# Reading a Binding Surface: A Minibinder against an Archaeal Pentapeptide Repeat Protein

The target is a pentapeptide repeat-containing protein from Archaea.

Target: MGSDDEPKPLDWSFQGRSGADLHKAIHPNSNFKRCILEEADLTEANFEGSDFSRAAMRGANLMKSNFDNCDFRGADLRKAKMNMADFRNCKLTGADLRGIRGRYAIWQGADWWNAKVDEDLAKVLQKKWRRPESDAPSQD

Starting binder: DDEDDEEDEEEDRRIDAELAASERRLERLERAAGVDDDDNDFDGGDDELFERMHLTQAIVMKLRLEQLRRRLARAQ

Here is the predicted structure of the unmutated complex.
């Protein structure tokens, strides 16, 4: 199997794509840096290894999607729905996660403590997806 | 080569059937777990459902990717 048998990455950096329909899209290693994806449908999609840094994703639907090893640094994810989403090994420094819904999401290896999170969410994440002792607490 | 094409089509049907079955299983697990419930509960409640759902979802994702890879390979 050669590399031509692999899904091609998208390059949507700096683009306005509010409300985009990416349901079940399969585009690992894509570039969504500073993309506007507000209210977009990313449900059941596979974007493993993609760059969403500083993307505007307020109200996006990320349910049941694979974001393993994605970069969300500085992304605006306020009020996003991410139930059953996989955020393993995500970079979340500076991301805004206030108002999200994420029942059954996976956060293993993600630095959620460097993101803006609601107090009640932070308590749940600290209980199940505990910040490693080597890291300093986030400062508001 | 007609023989290769027939084998590829049979394998495609096998993958499609397994994917459909896995998707139906996942839907049942999601309903049982209340995945779409409109609450902000992140603790997941039932660890067994949590693990089965994510295992099944991983299988679905793997099969969808394999379907795509096979289609891309034939487009060569």

The structures here are computed, and each verdict on binding comes from predicted interface scores, not from measured affinities.

## The Pro7 and Ile26 end of helix 2

Once Asp37→Ser, Leu65→Lys, Leu68→Val and Leu72→Ala are made in the starting binder, the first working design, the interaction with the target is predicted to be undermined. The edits are set aside. In the loop, Asp37 has a salt bridge with the target's Arg103, and Ser37 keeps only a hydrogen bond. On helix 2, Lys65 still touches the target's Pro7 and adds Ile26 and a salt bridge with Glu48. Val68 keeps Pro7 but loses Ile26, while Ala72 gives up Glu6 and Pro7 and only grazes Asp5. The shorter side chains at 68 and 72 probably cover less of this nonpolar patch.

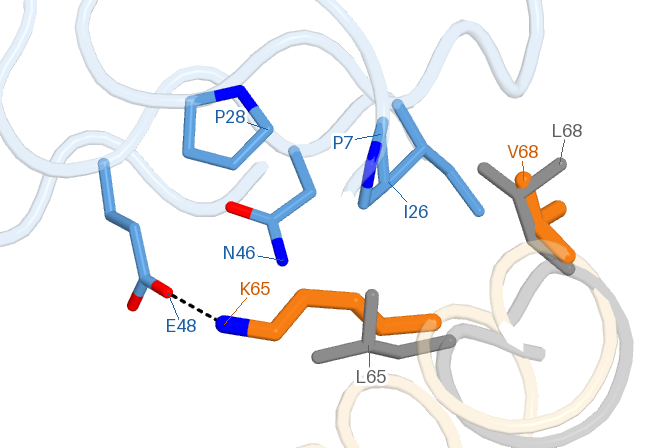
Leu65→Lys and Leu68→Val near target residues Pro7, Ile26 and Glu48, with the old side chains in gray, the new ones in orange and the target's residues in blue. Each close-up shows one of several predicted models, with close polar atoms joined by dashes; the description keeps to bonds found in a majority of the models.

## The Tyr104 patch and its charged neighbours

The binding call for Glu30→Gln with Phe50→Tyr is no change, as predicted, and the working design stays as it was. Gln30, on helix 1, still rests on the target's Lys64 and Met84 but loses its salt bridge with Lys64. On helix 2, Tyr50 keeps the target's Tyr104 and Trp129, exchanges Ile106 for Lys128, and hydrogen-bonds to the backbone of Ala105. The binder's Asp36 also forms a salt bridge with Lys64, which may make up for the charge lost at 30.

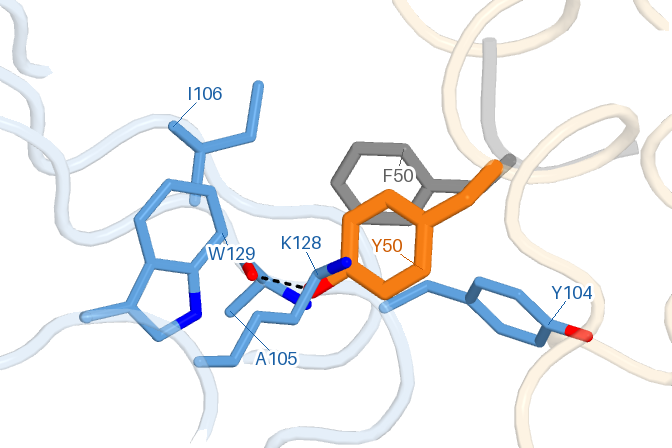
Phe50→Tyr beside target residues Tyr104, Ile106, Lys128 and Trp129.

With Phe42→Glu, Phe50→Ala, Gln57→Glu and Ala73→Tyr, the overall complex seems far more loosely bound in the prediction, and none of the four is kept. The model no longer settles on a placement for the binder, so new contacts cannot be read. In the working design, loop residue Phe42 covers the target's Ile100, Leu121 and Val124, and Phe50 covers Tyr104, Ile106 and Trp129. Gln57 hydrogen-bonds to the backbone of the target's Lys64, and Ala73 only brushes Asp5. A charged Glu42 is likely a poor substitute for an aromatic ring on such a nonpolar surface, though the edits cannot be separated.

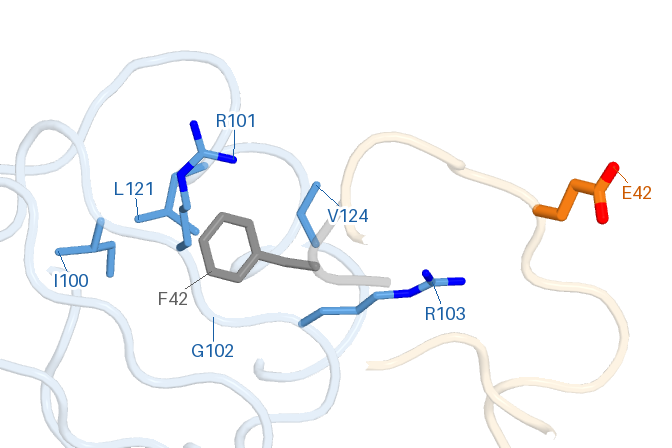
Phe42→Glu, laid onto the earlier design's pose, near target residues Ile100, Leu121 and Val124.

Once Glu30→Lys, Ala33→Arg, Arg64→Met and Leu65→Thr are made, the interaction with the target is predicted to be severely undermined, and the working design is unchanged. Again no dependable placement emerges. What is at stake is the Glu30 salt bridge with the target's Lys64, Ala33's contact with Tyr104, Arg64's salt bridge with Glu44, and Leu65's contact with Pro7. Lys30 would probably repel Lys64, since both are positively charged, but its share of the result is unknown.

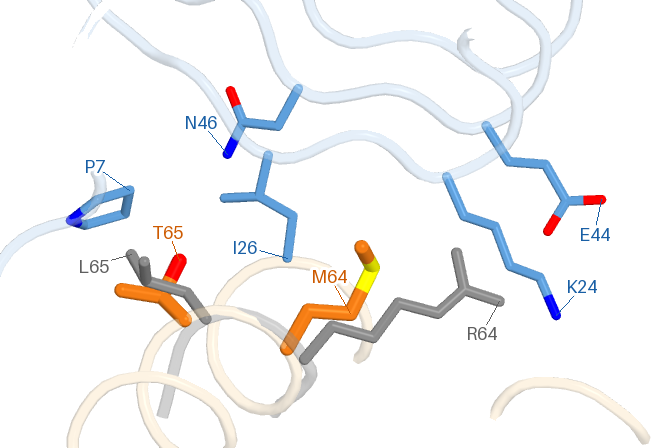
Arg64→Met and Leu65→Thr, laid onto the earlier design's pose, near target residues Pro7, Lys24 and Glu44.

The binding call for Gly45→Val, Gln57→Asn, Met61→His and Gln76→Arg is a predicted gain, and all four edits enter the working design. Val45, in the loop, now touches the target's Tyr104, where Gly45 makes no lasting contact. Asn57 keeps Gln57's hydrogen bond to the Lys64 backbone and its contact with Met84. His61 stays on the target's Glu44 and Ser65, reaches Asn66, and hydrogen-bonds to the Lys64 backbone. Arg76, at the binder's end, adds a salt bridge and a backbone-directed hydrogen bond to Asp4. Opposite charge plausibly favors Arg76, but the gain belongs to the group.

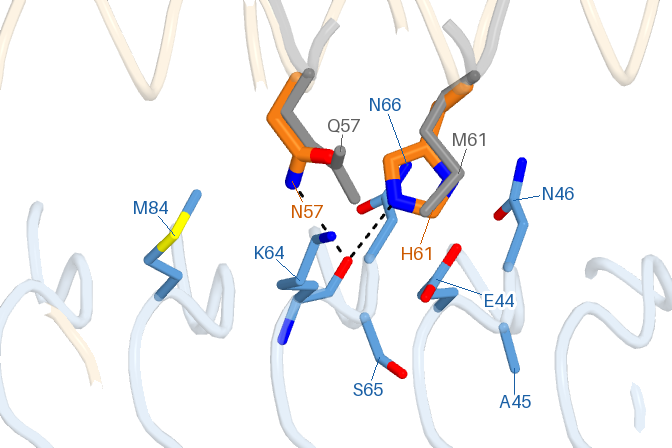
Met61→His and Gln57→Asn near target residues Glu44, Lys64, Ser65, Asn66 and Met84.

## The connecting loop and the middle of helix 2

With Val35→Thr, Asp39→Gly, Asp43→Ala and Leu68→Phe, the overall complex is predicted to be more loosely bound, so the edits are dropped. Val35 rests on the target's Met84 and Tyr104, and its backbone hydrogen-bonds to Asn83; Thr35 retains none of this. Gly39 loses a slight touch on Arg101, and Ala43 loses a salt bridge with Lys127. Phe68 still covers Pro7 and Ile26. The more polar Thr35 may suit its nonpolar neighbours less well, but it is one edit of four.

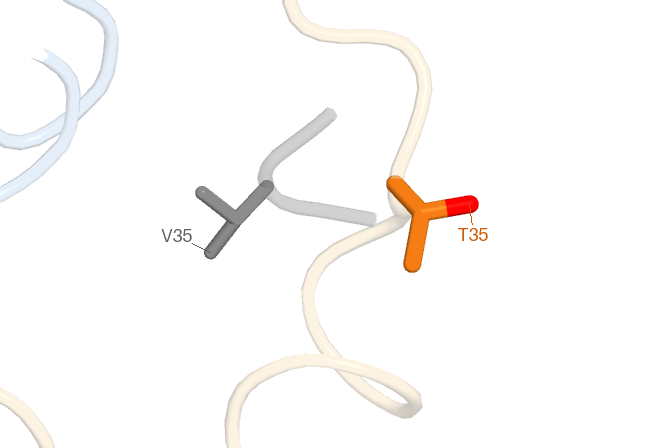
Val35→Thr, with the old binder laid onto the new pose.

Once Asp47→Tyr and His54→Phe are made, the interaction with the target is predicted to be preserved as in the working design, which remains in place. On helix 2, Tyr47 replaces a salt bridge with the target's Lys128 by a hydrogen bond and direct packing. Phe54 stays against Ile106 and reaches Arg88, but gives up Met84 and a hydrogen bond to the Tyr104 backbone. Tyr47's continued hold on Lys128 may help explain why little changes.

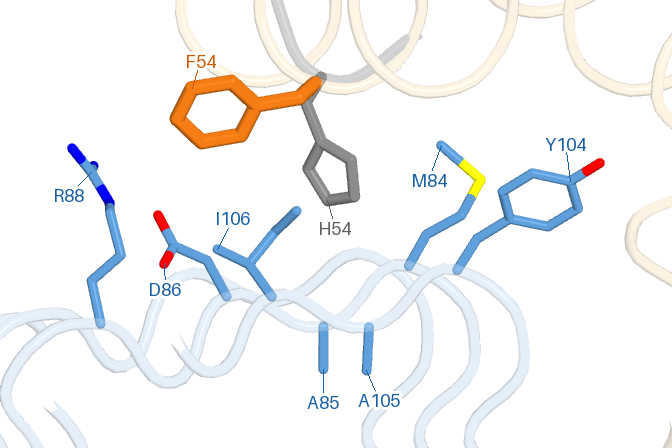
His54→Phe near target residues Met84, Arg88, Tyr104 and Ile106.

The binding call for Asp47→Glu with Met53→Tyr is a predicted loss, and neither edit is carried forward. Glu47 preserves the salt bridge with the target's Lys128. Tyr53 keeps Met84 but loses Tyr104, and the loop loses the backbone hydrogen bonds from Gly34 to Arg103 and from Val35 to Asn83. Tyr53 is the likelier source of trouble, perhaps because its rigid ring fits less easily than flexible Met53, but the pair is not tested apart.

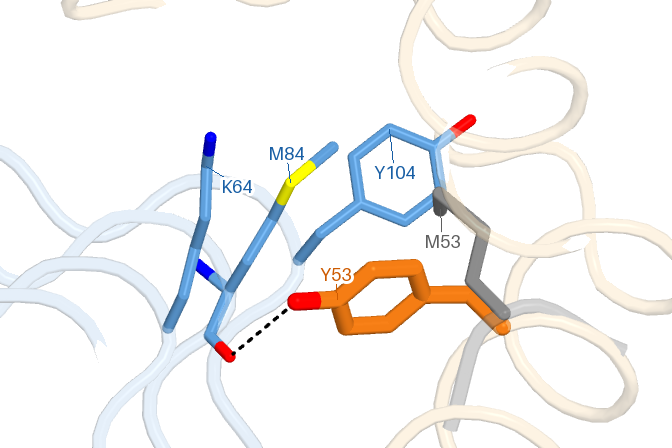
Met53→Tyr near target residues Lys64, Met84 and Tyr104.

## From the Glu6 and Glu44 edge to the Tyr104 surface

With Arg64→Glu and Arg69→Leu, the overall complex seems far more loosely bound in the prediction, and the working design stands. The binder's position is left unresolved. Both arginines sit on helix 2, where Arg64 has a salt bridge with the target's Glu44 and Arg69 has one with Glu6. Glu64 would bring like charge to Glu44 and Leu69 cannot form a salt bridge, so lost charge pairing is a reasonable inference.

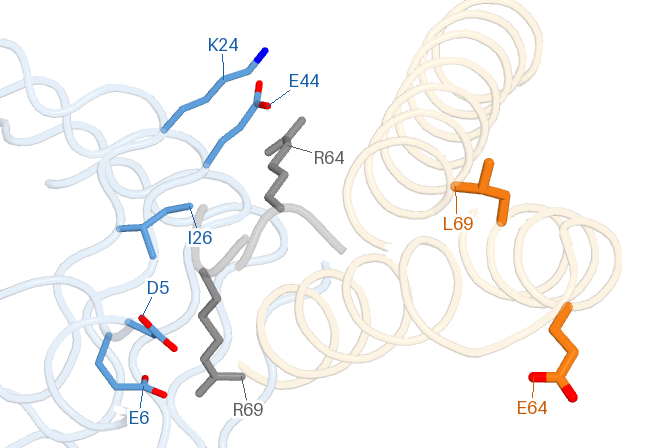
Arg64→Glu and Arg69→Leu, laid onto the earlier design's pose, near target residues Glu6, Lys24 and Glu44.

Once Ala33→Leu, Val45→Met, Met53→Tyr and Leu68→Glu are made, the interaction with the target is predicted to be undermined, and the edits are discarded. Leu33 remains on the target's Tyr104, and Met45 adds Lys128 to its Tyr104 contact. Tyr53 again loses Tyr104, and Glu68 keeps Pro7 but not Ile26. The backbone hydrogen bonds of Gly34 and Val35 also vanish, as in the earlier Tyr53 variant. That makes Tyr53 a plausible contributor, not a proven one.

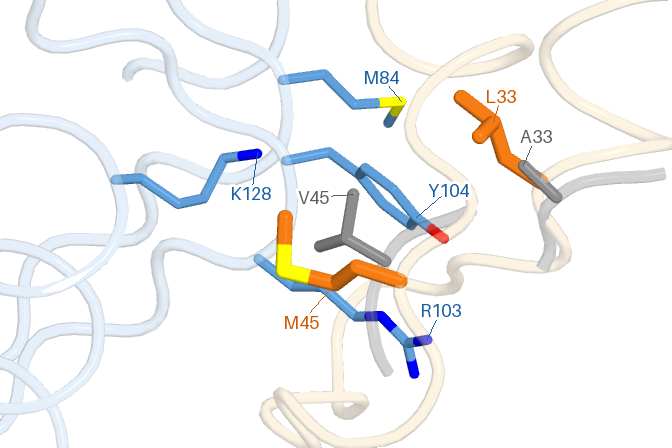
Val45→Met and Ala33→Leu near target residues Met84, Tyr104 and Lys128.

The binding call for Ala33→Ile, Phe50→Leu, Leu68→Val and Arg69→Tyr is a predicted loss, and the working design does not change. Ile33 adds the target's Met84 and a backbone hydrogen bond to Arg103. Leu50 keeps Tyr104, Ile106 and Trp129 but leaves Ala105 and Lys128. Val68 loses Ile26, and Tyr69 exchanges a salt bridge with Glu6 for contact with Pro7. Losing Arg69's positive charge opposite Glu6 is one likely cost among several changes.

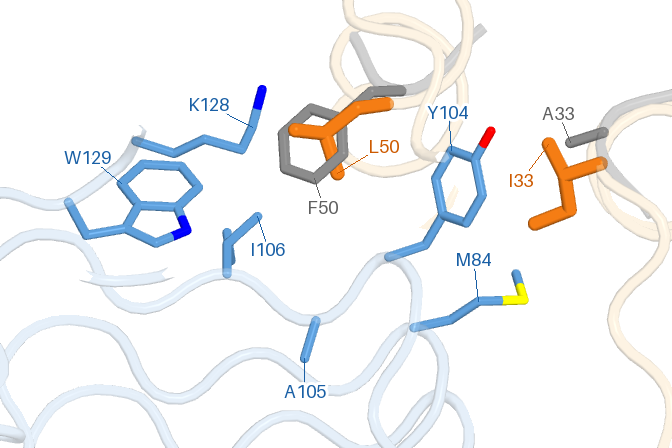
Phe50→Leu and Ala33→Ile near target residues Met84, Tyr104, Ile106 and Trp129.

With Asp41→Gln and Leu68→Glu, the overall complex seems just as tightly bound in the prediction, and the working design is retained. Asp41's backbone hydrogen bond to the target's Arg103 fades to a slight touch in Gln41. Glu68 loses Ile26 and keeps Pro7. Neither lost contact appears indispensable in this setting, though the contacts do not show what compensates.

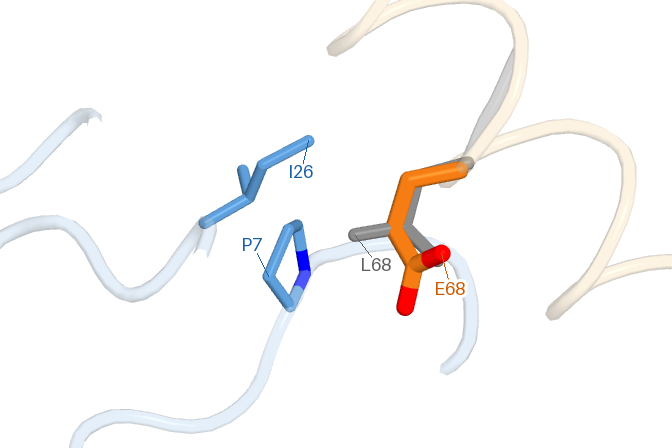
Leu68→Glu near target residues Pro7 and Ile26.

Once Glu30→Asp, Gly34→Asn, Asp37→Gln and Asn57→Asp are made, the interaction with the target is predicted to be undermined, and none is adopted. Asp30 keeps the salt bridge with the target's Lys64 but no longer packs there or on Met84. Asn34 keeps its backbone hydrogen bond to Arg103, and Gln37 gains one to Asn83. Asp57 stays on Met84 but loses the hydrogen bond to the Lys64 backbone. Asp30's shorter side chain probably reaches less far, though Asp57 may matter too.

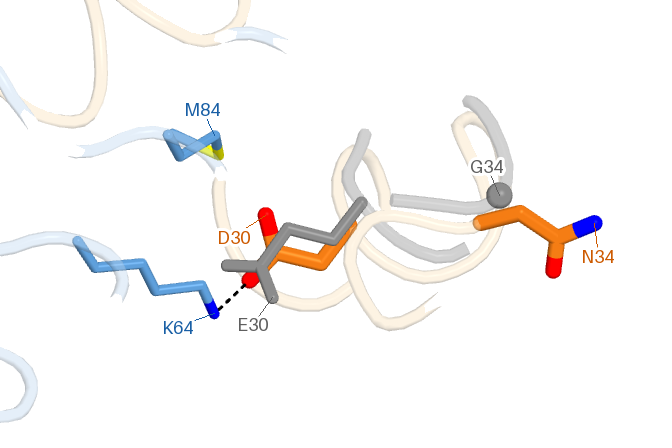
Glu30→Asp and Gly34→Asn near target residues Lys64 and Met84.

## Across the loop and along helix 2

The binding call for His54→Trp, Asn57→Asp, Leu65→Tyr and Arg76→Gln is a large predicted loss, and the working design is kept. Trp54 holds only the target's Ile106, without Met84 or the hydrogen bond to the Tyr104 backbone. Asp57 again loses its hydrogen bond to the Lys64 backbone. Tyr65 actually gains Ile26 and a hydrogen bond to Glu6. Gln76 merely grazes Asp4, plausibly because it lacks the positive charge of Arg76.

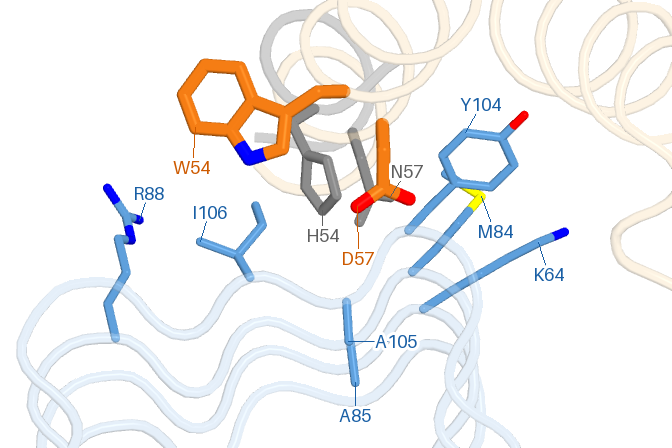
His54→Trp and Asn57→Asp near target residues Lys64, Met84, Tyr104 and Ile106.

With Phe42→Met and Phe50→Leu, the overall complex seems more tightly bound in the prediction, and both edits join the working design. Met42 touches the target's Gly102 and Leu121 but gives up Arg101, Arg103 and Val124. Leu50 keeps Tyr104, Ile106, Lys128 and Trp129, losing only Ala105. Both replacements remain nonpolar, which suits the surface, but the contacts do not explain why the pair improves on two aromatic rings.

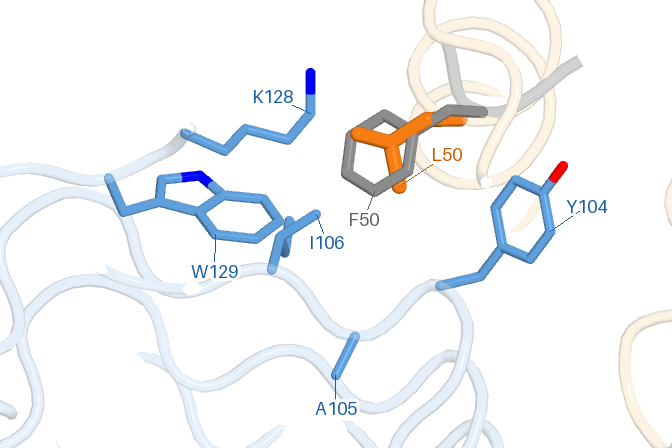
Phe50→Leu near target residues Tyr104, Ile106, Lys128 and Trp129.

Once Gly34→Asp, Val45→Thr, Leu68→Pro and Arg69→Glu are made, the interaction with the target is predicted to be undermined, and the edits are left out. Asp34 keeps its backbone hydrogen bond to the target's Arg103, and Thr45 keeps Tyr104 while adding a hydrogen bond to Lys128. Pro68 and Glu69 lose their lasting contacts, including the salt bridge with Glu6. Glu69 likely repels Glu6, as both are negatively charged.

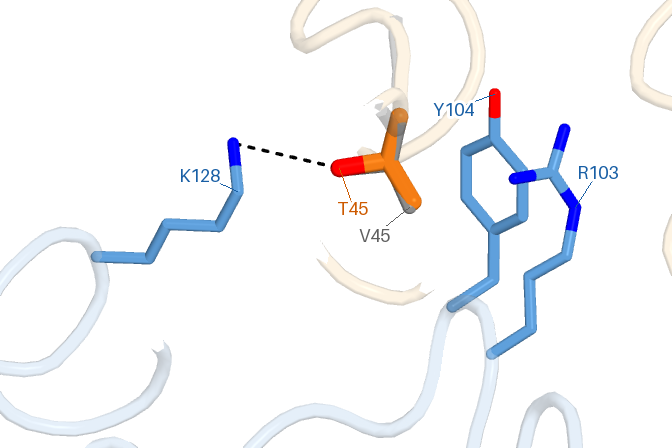
Val45→Thr near target residues Arg103, Tyr104 and Lys128.

The binding call for Ala33→Tyr, Asp36→Arg, Asp41→Glu and Met53→Leu is a predicted loss, and the working design persists. Tyr33 only skims the target's Tyr104 and loses its backbone hydrogen bond to Arg103. Arg36 gives up Met63 and a salt bridge with Lys81 for a backbone hydrogen bond to Asn83. Glu41 keeps its backbone hydrogen bond to Arg103, and Leu53 keeps Met84 and Tyr104. Arg36 is probably unfavorable near Lys81, because like charges repel.

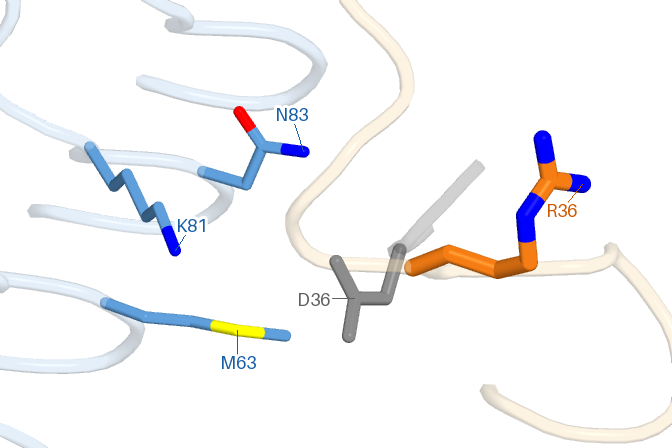
Asp36→Arg near target residues Met63, Lys81 and Asn83.

With Leu26→Trp, Asp41→Met, Val45→Phe and Ala73→Pro, the overall complex is predicted to be far more loosely bound, and no edit is retained. On helix 1, Trp26 exchanges the target's Met84 for Glu44 and Lys64. Met41 loses its backbone hydrogen bond to Arg103, while Phe45 adds Lys128 to Tyr104. Pro73 loses Asp5. Proline often disrupts helices, so Pro73 may contribute, but the four edits remain entangled.

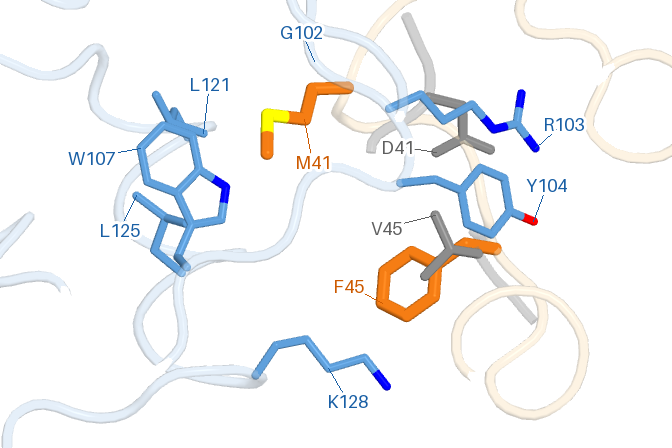
Val45→Phe and Asp41→Met near target residues Arg103, Tyr104 and Lys128.

Once Leu50→Gln and Met53→Leu are made, the interaction with the target is predicted to be preserved as in the working design, which is not replaced. Gln50 leaves the target's Lys128 and Trp129 but hydrogen-bonds to the backbones of Tyr104 and Ala105. Leu53 keeps Met84 and Tyr104. The new polar contacts may offset the lost packing.

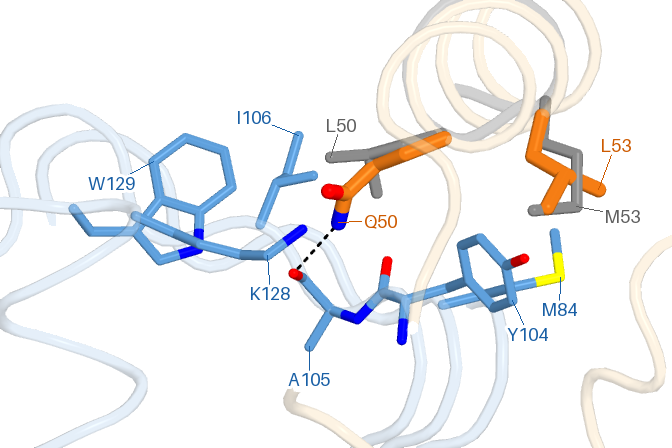
Leu50→Gln and Met53→Leu near target residues Met84, Tyr104, Ile106 and Trp129.

## The whole interface

The best design carries six edits: Phe42→Met, Gly45→Val, Phe50→Leu, Gln57→Asn, Met61→His and Gln76→Arg. It is predicted to bind better than the starting binder.

Final binder: DDEDDEEDEEEDRRIDAELAASERRLERLERAAGVDDDDNDMDGVDDELLERMHLTNAIVHKLRLEQLRRRLARAR

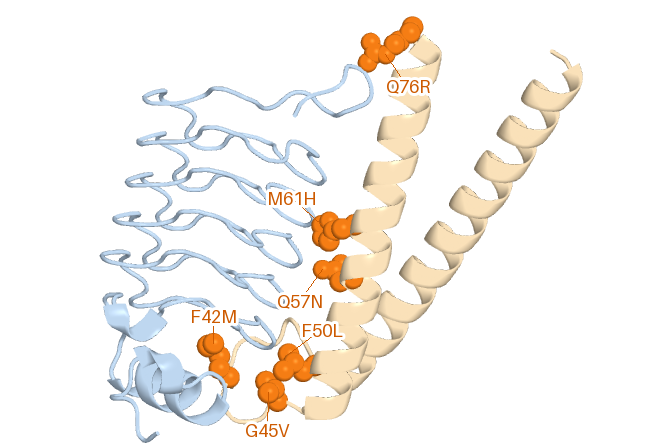
The whole final complex, with the target in pale blue, the binder in pale orange and the side chains that differ from the start as orange spheres.

## What this target wants from a binder

The predictions favor a nonpolar center around the target's Met84, Tyr104, Ile106 and Trp129, served by binder positions 35, 45, 50 and 53. Val35 and Val45 suit the loop. Position 50 is forgiving: Leu belongs to the best design, and Tyr and Gln each appear in a variant that holds level. At 53, Met is the safer choice; both Tyr variants lose ground, while Leu has mixed results. Position 42 favors a nonpolar residue, with Met in the best design.

Around this center, charge should be matched. Arg64 faces Glu44, Arg69 faces Glu6 and Arg76 faces Asp4, and every variant that replaces one of them is predicted to be worse, always alongside other edits. Acidic residues suit positions 36 and 47, near Lys81 and Lys128, although Tyr47 is tolerated in one pair. At 57, Asn or Gln can hydrogen-bond to the Lys64 backbone, whereas Asp and Glu occur only in losing variants. His61 reaches the same backbone.

The predictions advise against larger residues in place of Ala33, reversed charge at 64 or 69, and proline at 68 or 73. These cautions come from grouped edits, so each is a sensible first guess rather than an isolated effect. Leu68 shows why that matters: its replacements often accompany losses, yet Glu68 with Gln41 leaves the predicted binding unchanged.